# Side-chain swaps in a minibinder against NAD(P)H-quinone oxidoreductase subunit I

An isoleucine on a short helix, flanked by cysteine-containing loops, lies at the center of this site on NAD(P)H-quinone oxidoreductase subunit I. The starting design, a helical minibinder of 92 residues, surrounds it with nonpolar side chains.

Target sequence: MSKIKGAIVVDEARCKGCNLCVTACPTHTLALTTGEVNHKGYAFCRDVAGACIGCASCAIVCPDGCITVYRKKMD

Starting binder sequence: DDLAAEEMELAEIFGGKENDNGGIKVSLMTILLKAASSDEVRELYDKATSEPTNHELYLKFFKEAKKRVKSKDYKKLANFMIKTVRLAIANQ

Predicted complex (target, then binder):
């Protein structure tokens, strides 16, 4: 029964700011940028709290496939 | 954590557990689009992805895909997405 720590990587250029990943994140690790947009003019999601547990809900819900979740087993 | 375990199971069922560096990456709309195999669902996909802040279009897409997929797992994925989109709409 090892603990899981997660990390997320967001393809900021592909993100269109739909906010579904933020809505789905159970630890509230993600938020959309404010006052910053990508080259297409969209706000994008970003890890703001460092609290990822590796559940991958954000990757599952992302319509554009922008999110990769890495998990590390911690003993 | 019960939520984390259930969501990891869905990710393993539906996607990319063997990508570069062992990351999990999925494309849920593409999975449901292919499984539904419907012109109506494809039209909703195209429209929703061109208007990404119009959550009502995402809701229509997932509801129509759910009607057409046969797999219980894909119906569970669609239901999870419908709940997520409804929450996003409520937050507007």
């Amino acid at each position: 029964m090892s603990k899981i720590k997660g990390a997320i990587v967001v393809d900021e250029a592909r993100c269109k700011g739909c906010n579904l990943c933020v809505t789905a994140c159970p630890t509230h690790t993600l938020a959309l940028t404010t006052g910053e947009v990508n080259h297409k003019g969209y706000a994008f999601c970003r890890d703001v709290a460092g609290a990822c547990i590796g559940c991958a809900s954000c990757a599952i819900v992302c319509p554009d496939g922008c999110i990769t979740v890495y998990r590390k087993k911690m003993d | 954590d019960d939520l984390a375990a259930e969501e990891m199971e869905l990710a393993e069922i539906f996607g990319g557990k063997e990508n570069d560096n062992g990351g999990i990456k999925v494309s849920l709309m593409t999975i449901l689009l292919k499984a539904a195999s419907s012109d109506e669902v494809r039209e909703l996909y195209d429209k929703a992805t061109s208007e990404p802040t119009n959550h009502e279009l995402y809701l229509k897409f997932f509801k129509e895909a759910k009607k057409r997929v046969k797999s219980k797992d894909y119906k569970k994925l669609a239901n999870f997405m419908i709940k997520t989109v409804r929450l996003a709409i409520a937050n507007q």

All structures, and all verdicts on whether binding rises, falls or holds, are computed rather than measured. Each variant is built from and compared with the current lead, the best design up to that point.

## Leu28Gly

Computed binding goes up sharply with Leu28Gly. In binder helix 2, leucine rests against the target's central isoleucine, Ile60, whereas glycine forms a backbone-to-backbone hydrogen bond with it. Binder Met81 also reaches Ile60. Removing the side chain probably lets the two main chains approach more closely. This variant becomes the current lead.

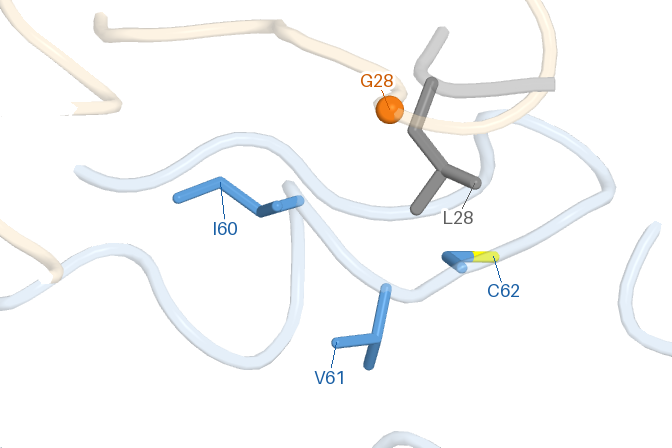
Leu28Gly beside target Ile60, Val61 and Cys62, with the old side chain gray, the new residue orange and target residues blue. Dashes in these pictures mark polar contacts in a single prediction; some don't hold up in repeat predictions, and the text doesn't count them.

## Lys25Arg and Tyr58Ser

Together, Lys25Arg and Tyr58Ser rank worse. The loop lysine lies near the target's similarly charged Arg14, while arginine touches target Thr68 and hydrogen-bonds to Tyr70. In helix 4, however, serine loses the tyrosine's contact with target Leu20 and Pro63, and the binder shifts. Uncovering that nonpolar patch may outweigh the arginine's gains.

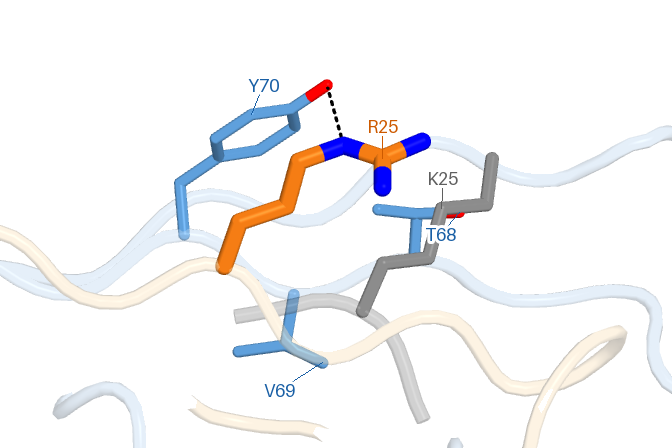
Lys25Arg near target Thr68, Val69 and Tyr70, with the old binder superimposed on the new pose.

## Glu7Ala

Glu7Ala leaves computed binding essentially unchanged. Either side chain on helix 1 lies against target Ser57, suggesting that this contact needs neither length nor charge. The current lead keeps its glutamate.

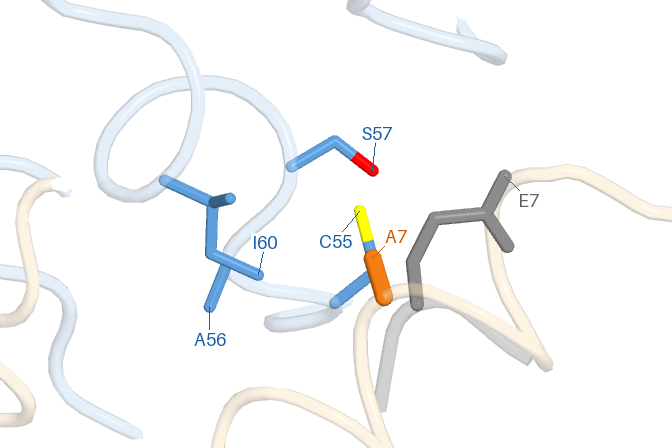
Glu7Ala with target Cys55, Ala56, Ser57 and Ile60.

## Tyr58Glu and Thr84Asn

With Tyr58Glu and Thr84Asn, computed binding goes down. Glutamate only grazes target Leu20 and Pro63, which the aromatic ring covers. In helix 5, asparagine retains the threonine's contacts with target Ala24 and Val61 but loses Thr23. Both swaps bring more polar groups to largely nonpolar surfaces, and either could be responsible.

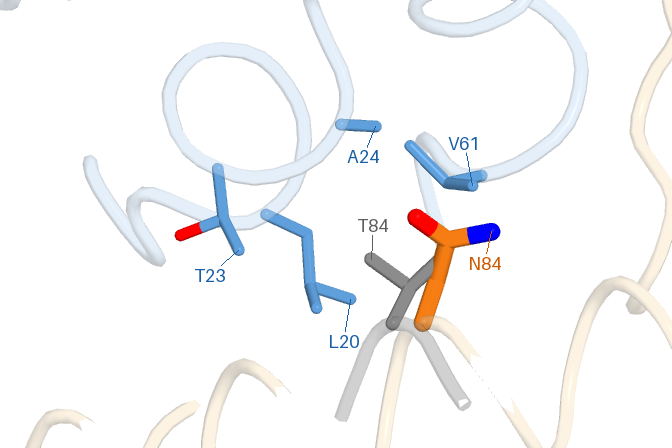
Thr84Asn among target Leu20, Thr23, Ala24 and Val61.

## Glu7Ser, Ser27Arg and Gly28Pro

The variant carrying Glu7Ser, Ser27Arg and Gly28Pro ranks about level with the current lead and is not adopted. Binder Ser7 hydrogen-bonds to target Ser57 and the Cys55 backbone. Arginine gives up the loop serine's hydrogen bond to the backbone of target Cys62. Proline trades glycine's backbone bond for contact with target Ile60, Val61 and Cys62. These gains and losses may cancel.

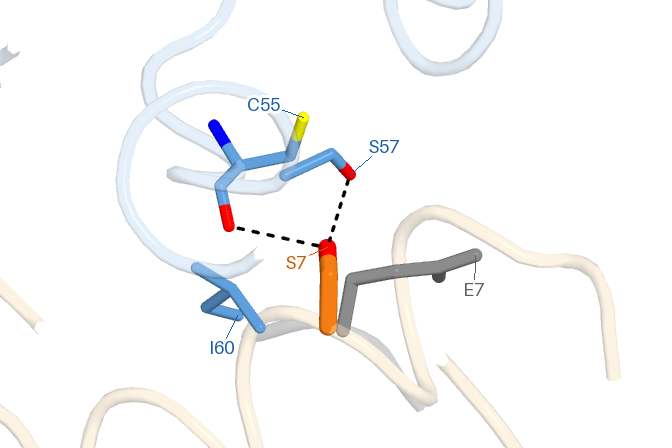
Glu7Ser next to target Cys55, Ser57 and Ile60.

## Met81Asn and Thr84Ile

Pairing Met81Asn with Thr84Ile gives a variant that ranks better. Asparagine keeps methionine's contact with target Val61 but draws back from Ile60. Isoleucine meets target Thr23, Ala24 and Val61, as threonine does, and its wholly nonpolar side chain plausibly suits them better. Neither swap is tested alone, and both pass into the current lead.

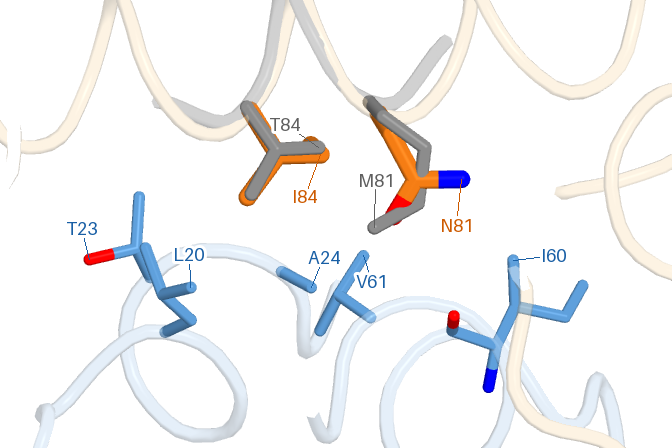
Thr84Ile and Met81Asn facing target Leu20, Thr23, Ala24, Ile60 and Val61.

## Met8Glu and Val85Arg

Met8Glu and Val85Arg send computed binding far down. The methionine lies against target Ile53 and Cys55, and the valine against target Leu20. Neither charged replacement holds a lasting contact, and the binder moves. Charge seems poorly suited to these hydrophobic spots, though each swap's share is unknown.

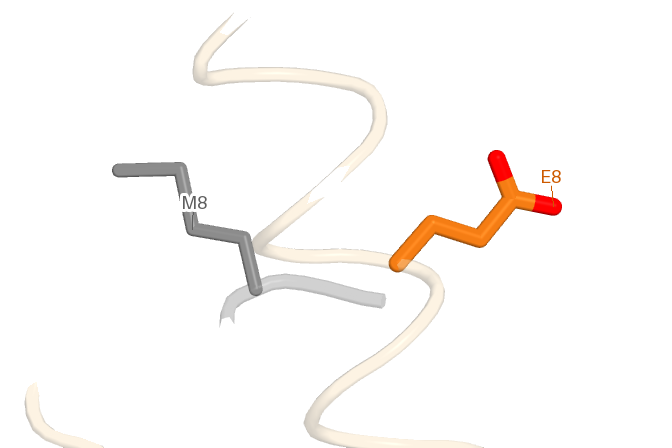
Met8Glu, with the old binder superimposed on the new pose and no target residue near enough to draw.

## Asn81Tyr

On its own, Asn81Tyr ranks far worse. Where asparagine touches target Val61, tyrosine contacts both Ile60 and Val61 and hydrogen-bonds to their backbone. Yet binder Val26 and Ser27 lose their hydrogen bonds to target Ile60 and Cys62. The bulky ring appears to win its contacts by unseating the neighboring binder loop.

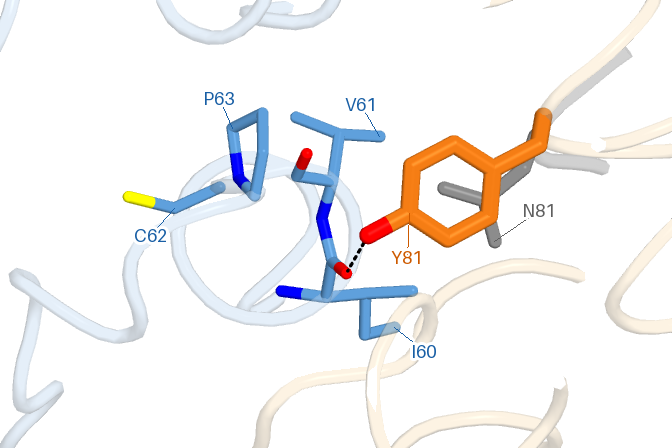
Asn81Tyr against target Ile60, Val61, Cys62 and Pro63.

## Glu7Tyr, Met8Asp and Gly28Phe

Computed binding drops steeply under Glu7Tyr, Met8Asp and Gly28Phe. Tyrosine exchanges a hydrogen bond to target Ser57 for contact with Cys55, Ala56 and Ile60. Aspartate forms a salt bridge with target Arg71 but forfeits methionine's nonpolar contacts. Phenylalanine touches target Ile60, while the hydrogen bonds from binder residues 26 to 28 disappear. Bulk at position 28 is a likely contributor, given the result with leucine.

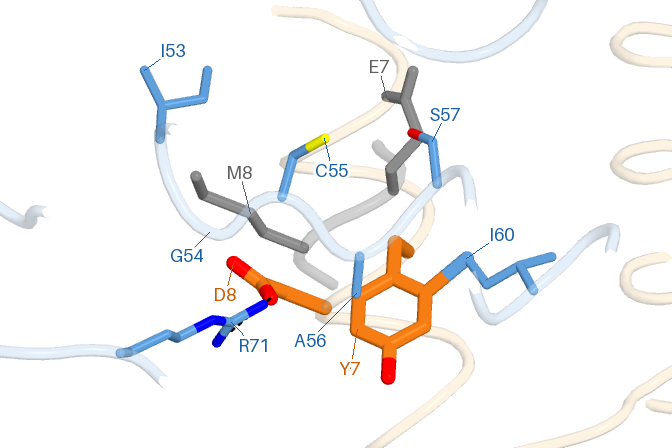
Glu7Tyr and Met8Asp near target Ile53, Cys55, Ala56, Ser57, Ile60 and Arg71.

## Ser27Gly

The single swap Ser27Gly ranks far worse. Serine hydrogen-bonds to the backbone of target Cys62, whereas the glycine variant cannot be placed reliably on the target. The earlier Arg27 variant loses that bond at no net cost, so added loop flexibility may matter more than the missing bond.

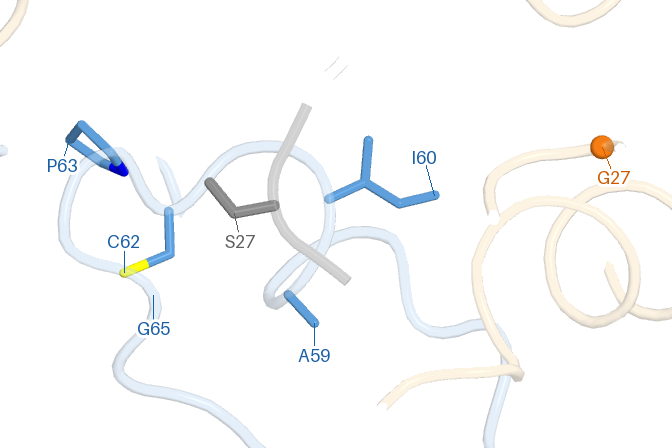
Ser27Gly overlaid on the earlier design's pose, near target Ala59, Ile60, Cys62, Pro63 and Gly65.

## Ala11Leu, Val26Ala and Phe80Ala

Combining Ala11Leu, Val26Ala and Phe80Ala lowers computed binding. Leucine firms up a faint contact with target Ala56. Binder Ala26 keeps the backbone bond to target Ile60 but loses valine's side-chain contact, and Ala80 cannot reach target Ser57, Ile60 and Val61 as phenylalanine does. Thinner nonpolar cover around Ile60 is the probable cost.

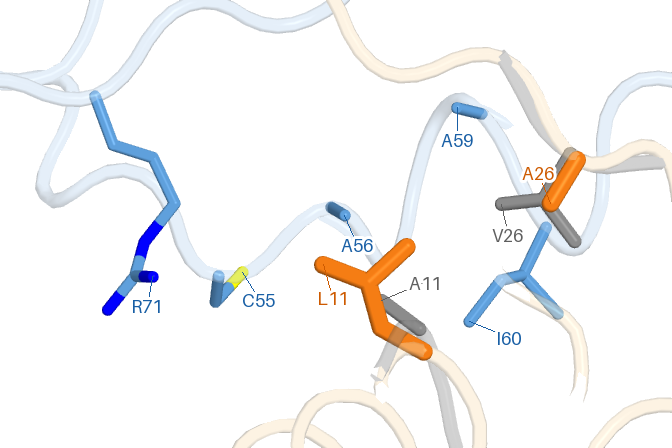
Val26Ala and Ala11Leu with target Cys55, Ala56, Ala59, Ile60 and Arg71.

## Ile24Leu

The ranking holds steady with Ile24Leu, which is not carried forward. Both loop residues hydrogen-bond through their backbone to target Val69 and lean on Arg71, as might be expected of similarly sized hydrophobic side chains.

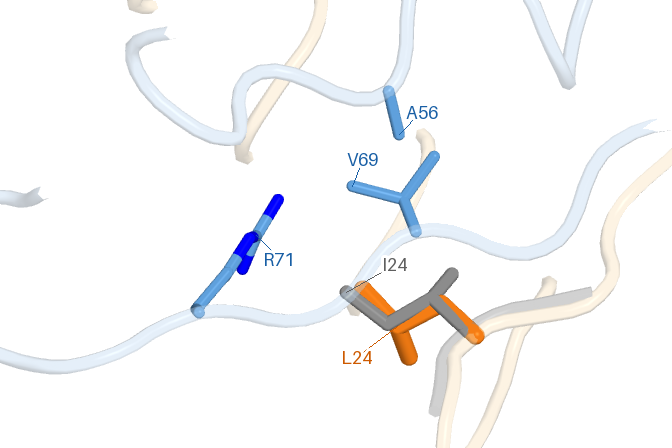
Ile24Leu beside target Ala56, Val69 and Arg71.

## Asp1Ser, Glu7Ala and Thr30Lys

Computed binding goes up with Asp1Ser, Glu7Ala and Thr30Lys. Binder residue 1 has no lasting target contact in either form. Alanine stays against target Ser57 without glutamate's hydrogen bond. In helix 2, threonine skims target Pro63, whereas lysine reaches the acidic Asp64 but also nears the positive Arg14. Since Glu7Ala alone is neutral in an earlier lead, the lysine or the overall change in charge may explain the gain. All three swaps enter the current lead.

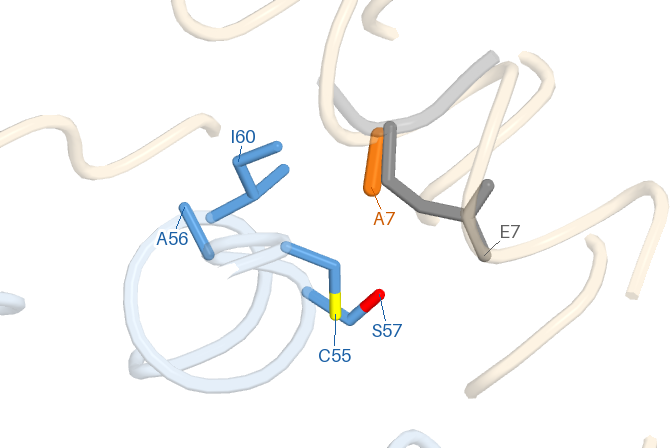
Glu7Ala alongside target Cys55, Ala56, Ser57 and Ile60.

## Asn21Leu

Asn21Leu ranks far worse than the current lead. The loop asparagine only brushes target Tyr70, yet the leucine variant yields no dependable model of the complex. The contacts do not explain this. Asparagine often stabilizes turns and may help shape this loop.

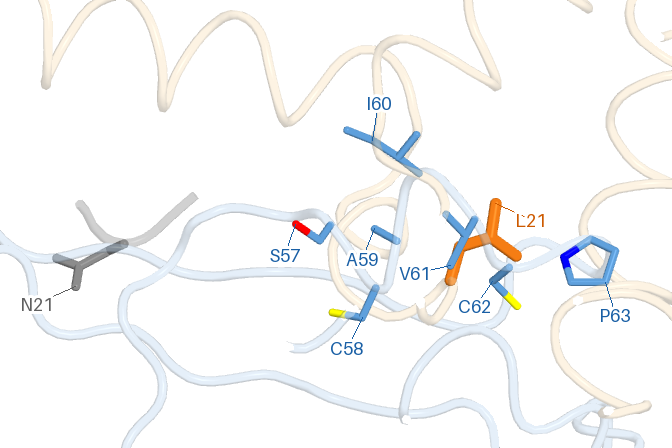
Asn21Leu overlaid on the earlier design's pose, with target residues Ser57 through Pro63.

## Asp20Tyr, Glu51Tyr and Asn81Tyr

With Asp20Tyr, Glu51Tyr and Asn81Tyr, computed binding goes down by a wide margin. Binder residue 20 loses its faint contact with target Arg71, Lys72 and Lys73, and residue 51, also in a loop, stays off the interface. Binder Tyr81 again hydrogen-bonds to the backbone of target Ile60 and Val61. Its poor showing alone suggests that it could account for this loss too.

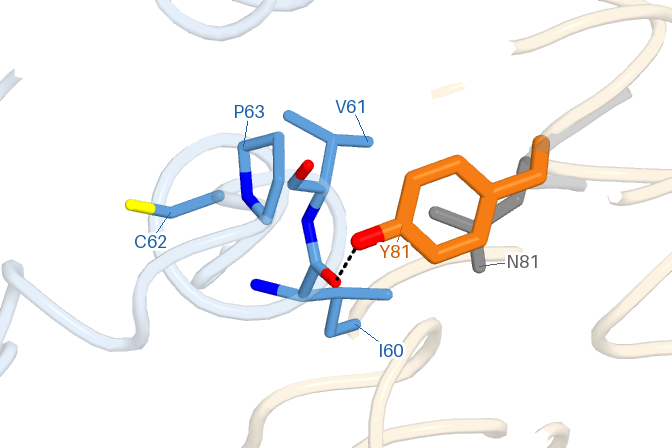
Asn81Tyr near target Ile60, Val61, Cys62 and Pro63.

## Glu12Asp, Ser50Lys and Glu51Val

Glu12Asp, Ser50Lys and Glu51Val make little difference to the ranking and are not kept. The shorter acid on helix 1 preserves the salt bridge with target Arg71, and binder loop positions 50 and 51 hold no lasting target contact before or after.

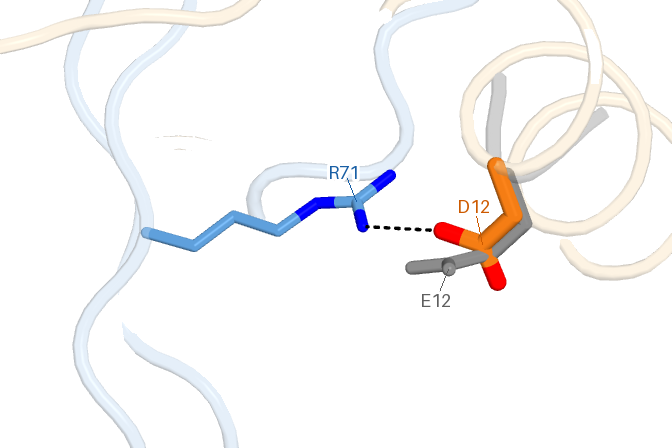
Glu12Asp opposite target Arg71.

## The best design and what the predictions favor

The best design overall carries Asp1Ser, Glu7Ala, Leu28Gly, Thr30Lys, Met81Asn and Thr84Ile. It ranks far better than the start, and its interface is predicted with confidence.

Final binder sequence: SDLAAEAMELAEIFGGKENDNGGIKVSGMKILLKAASSDEVRELYDKATSEPTNHELYLKFFKEAKKRVKSKDYKKLANFNIKIVRLAIANQ

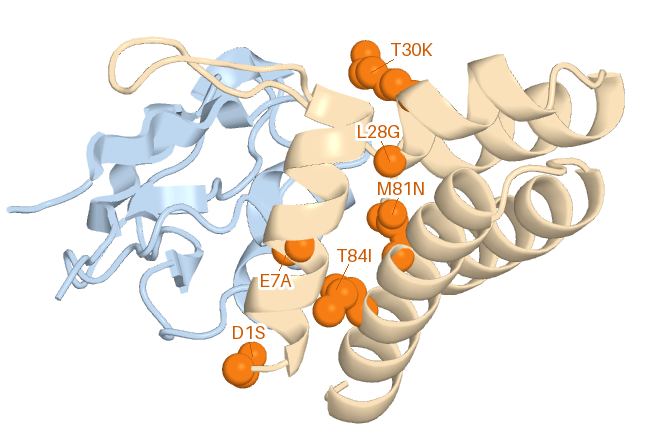
The whole final complex, with the target pale blue, the binder pale orange and side chains that differ from the start as orange spheres.

The predictions favor a binder whose residues 26 to 28 lie close enough to hydrogen-bond with the backbone of target Ile60 and Cys62. Glycine at 28 is the clearest single gain, and proline is tolerated in one combination. Binder Ser27 and Asn21 are best retained, possibly because they shape the loop.

Around this center, the models prefer nonpolar or aromatic cover, although the evidence comes from combined swaps. Binder Val26 and Phe80 cover target Ile60, and binder Tyr58 spans target Leu20 and Pro63. Binder Ile84 meets target Thr23, Ala24 and Val61, while binder Met8 and Val85 reach target Cys55 and Leu20, respectively.

The edges appear more permissive. Binder position 7 accepts a small residue, 12 either acid opposite target Arg71, 24 isoleucine or leucine, and 30 a lysine beside target Asp64. The predictions disfavor bulk at 28, tyrosine at 81, glycine at 27, leucine at 21, and charged or truncated side chains in the nonpolar cover.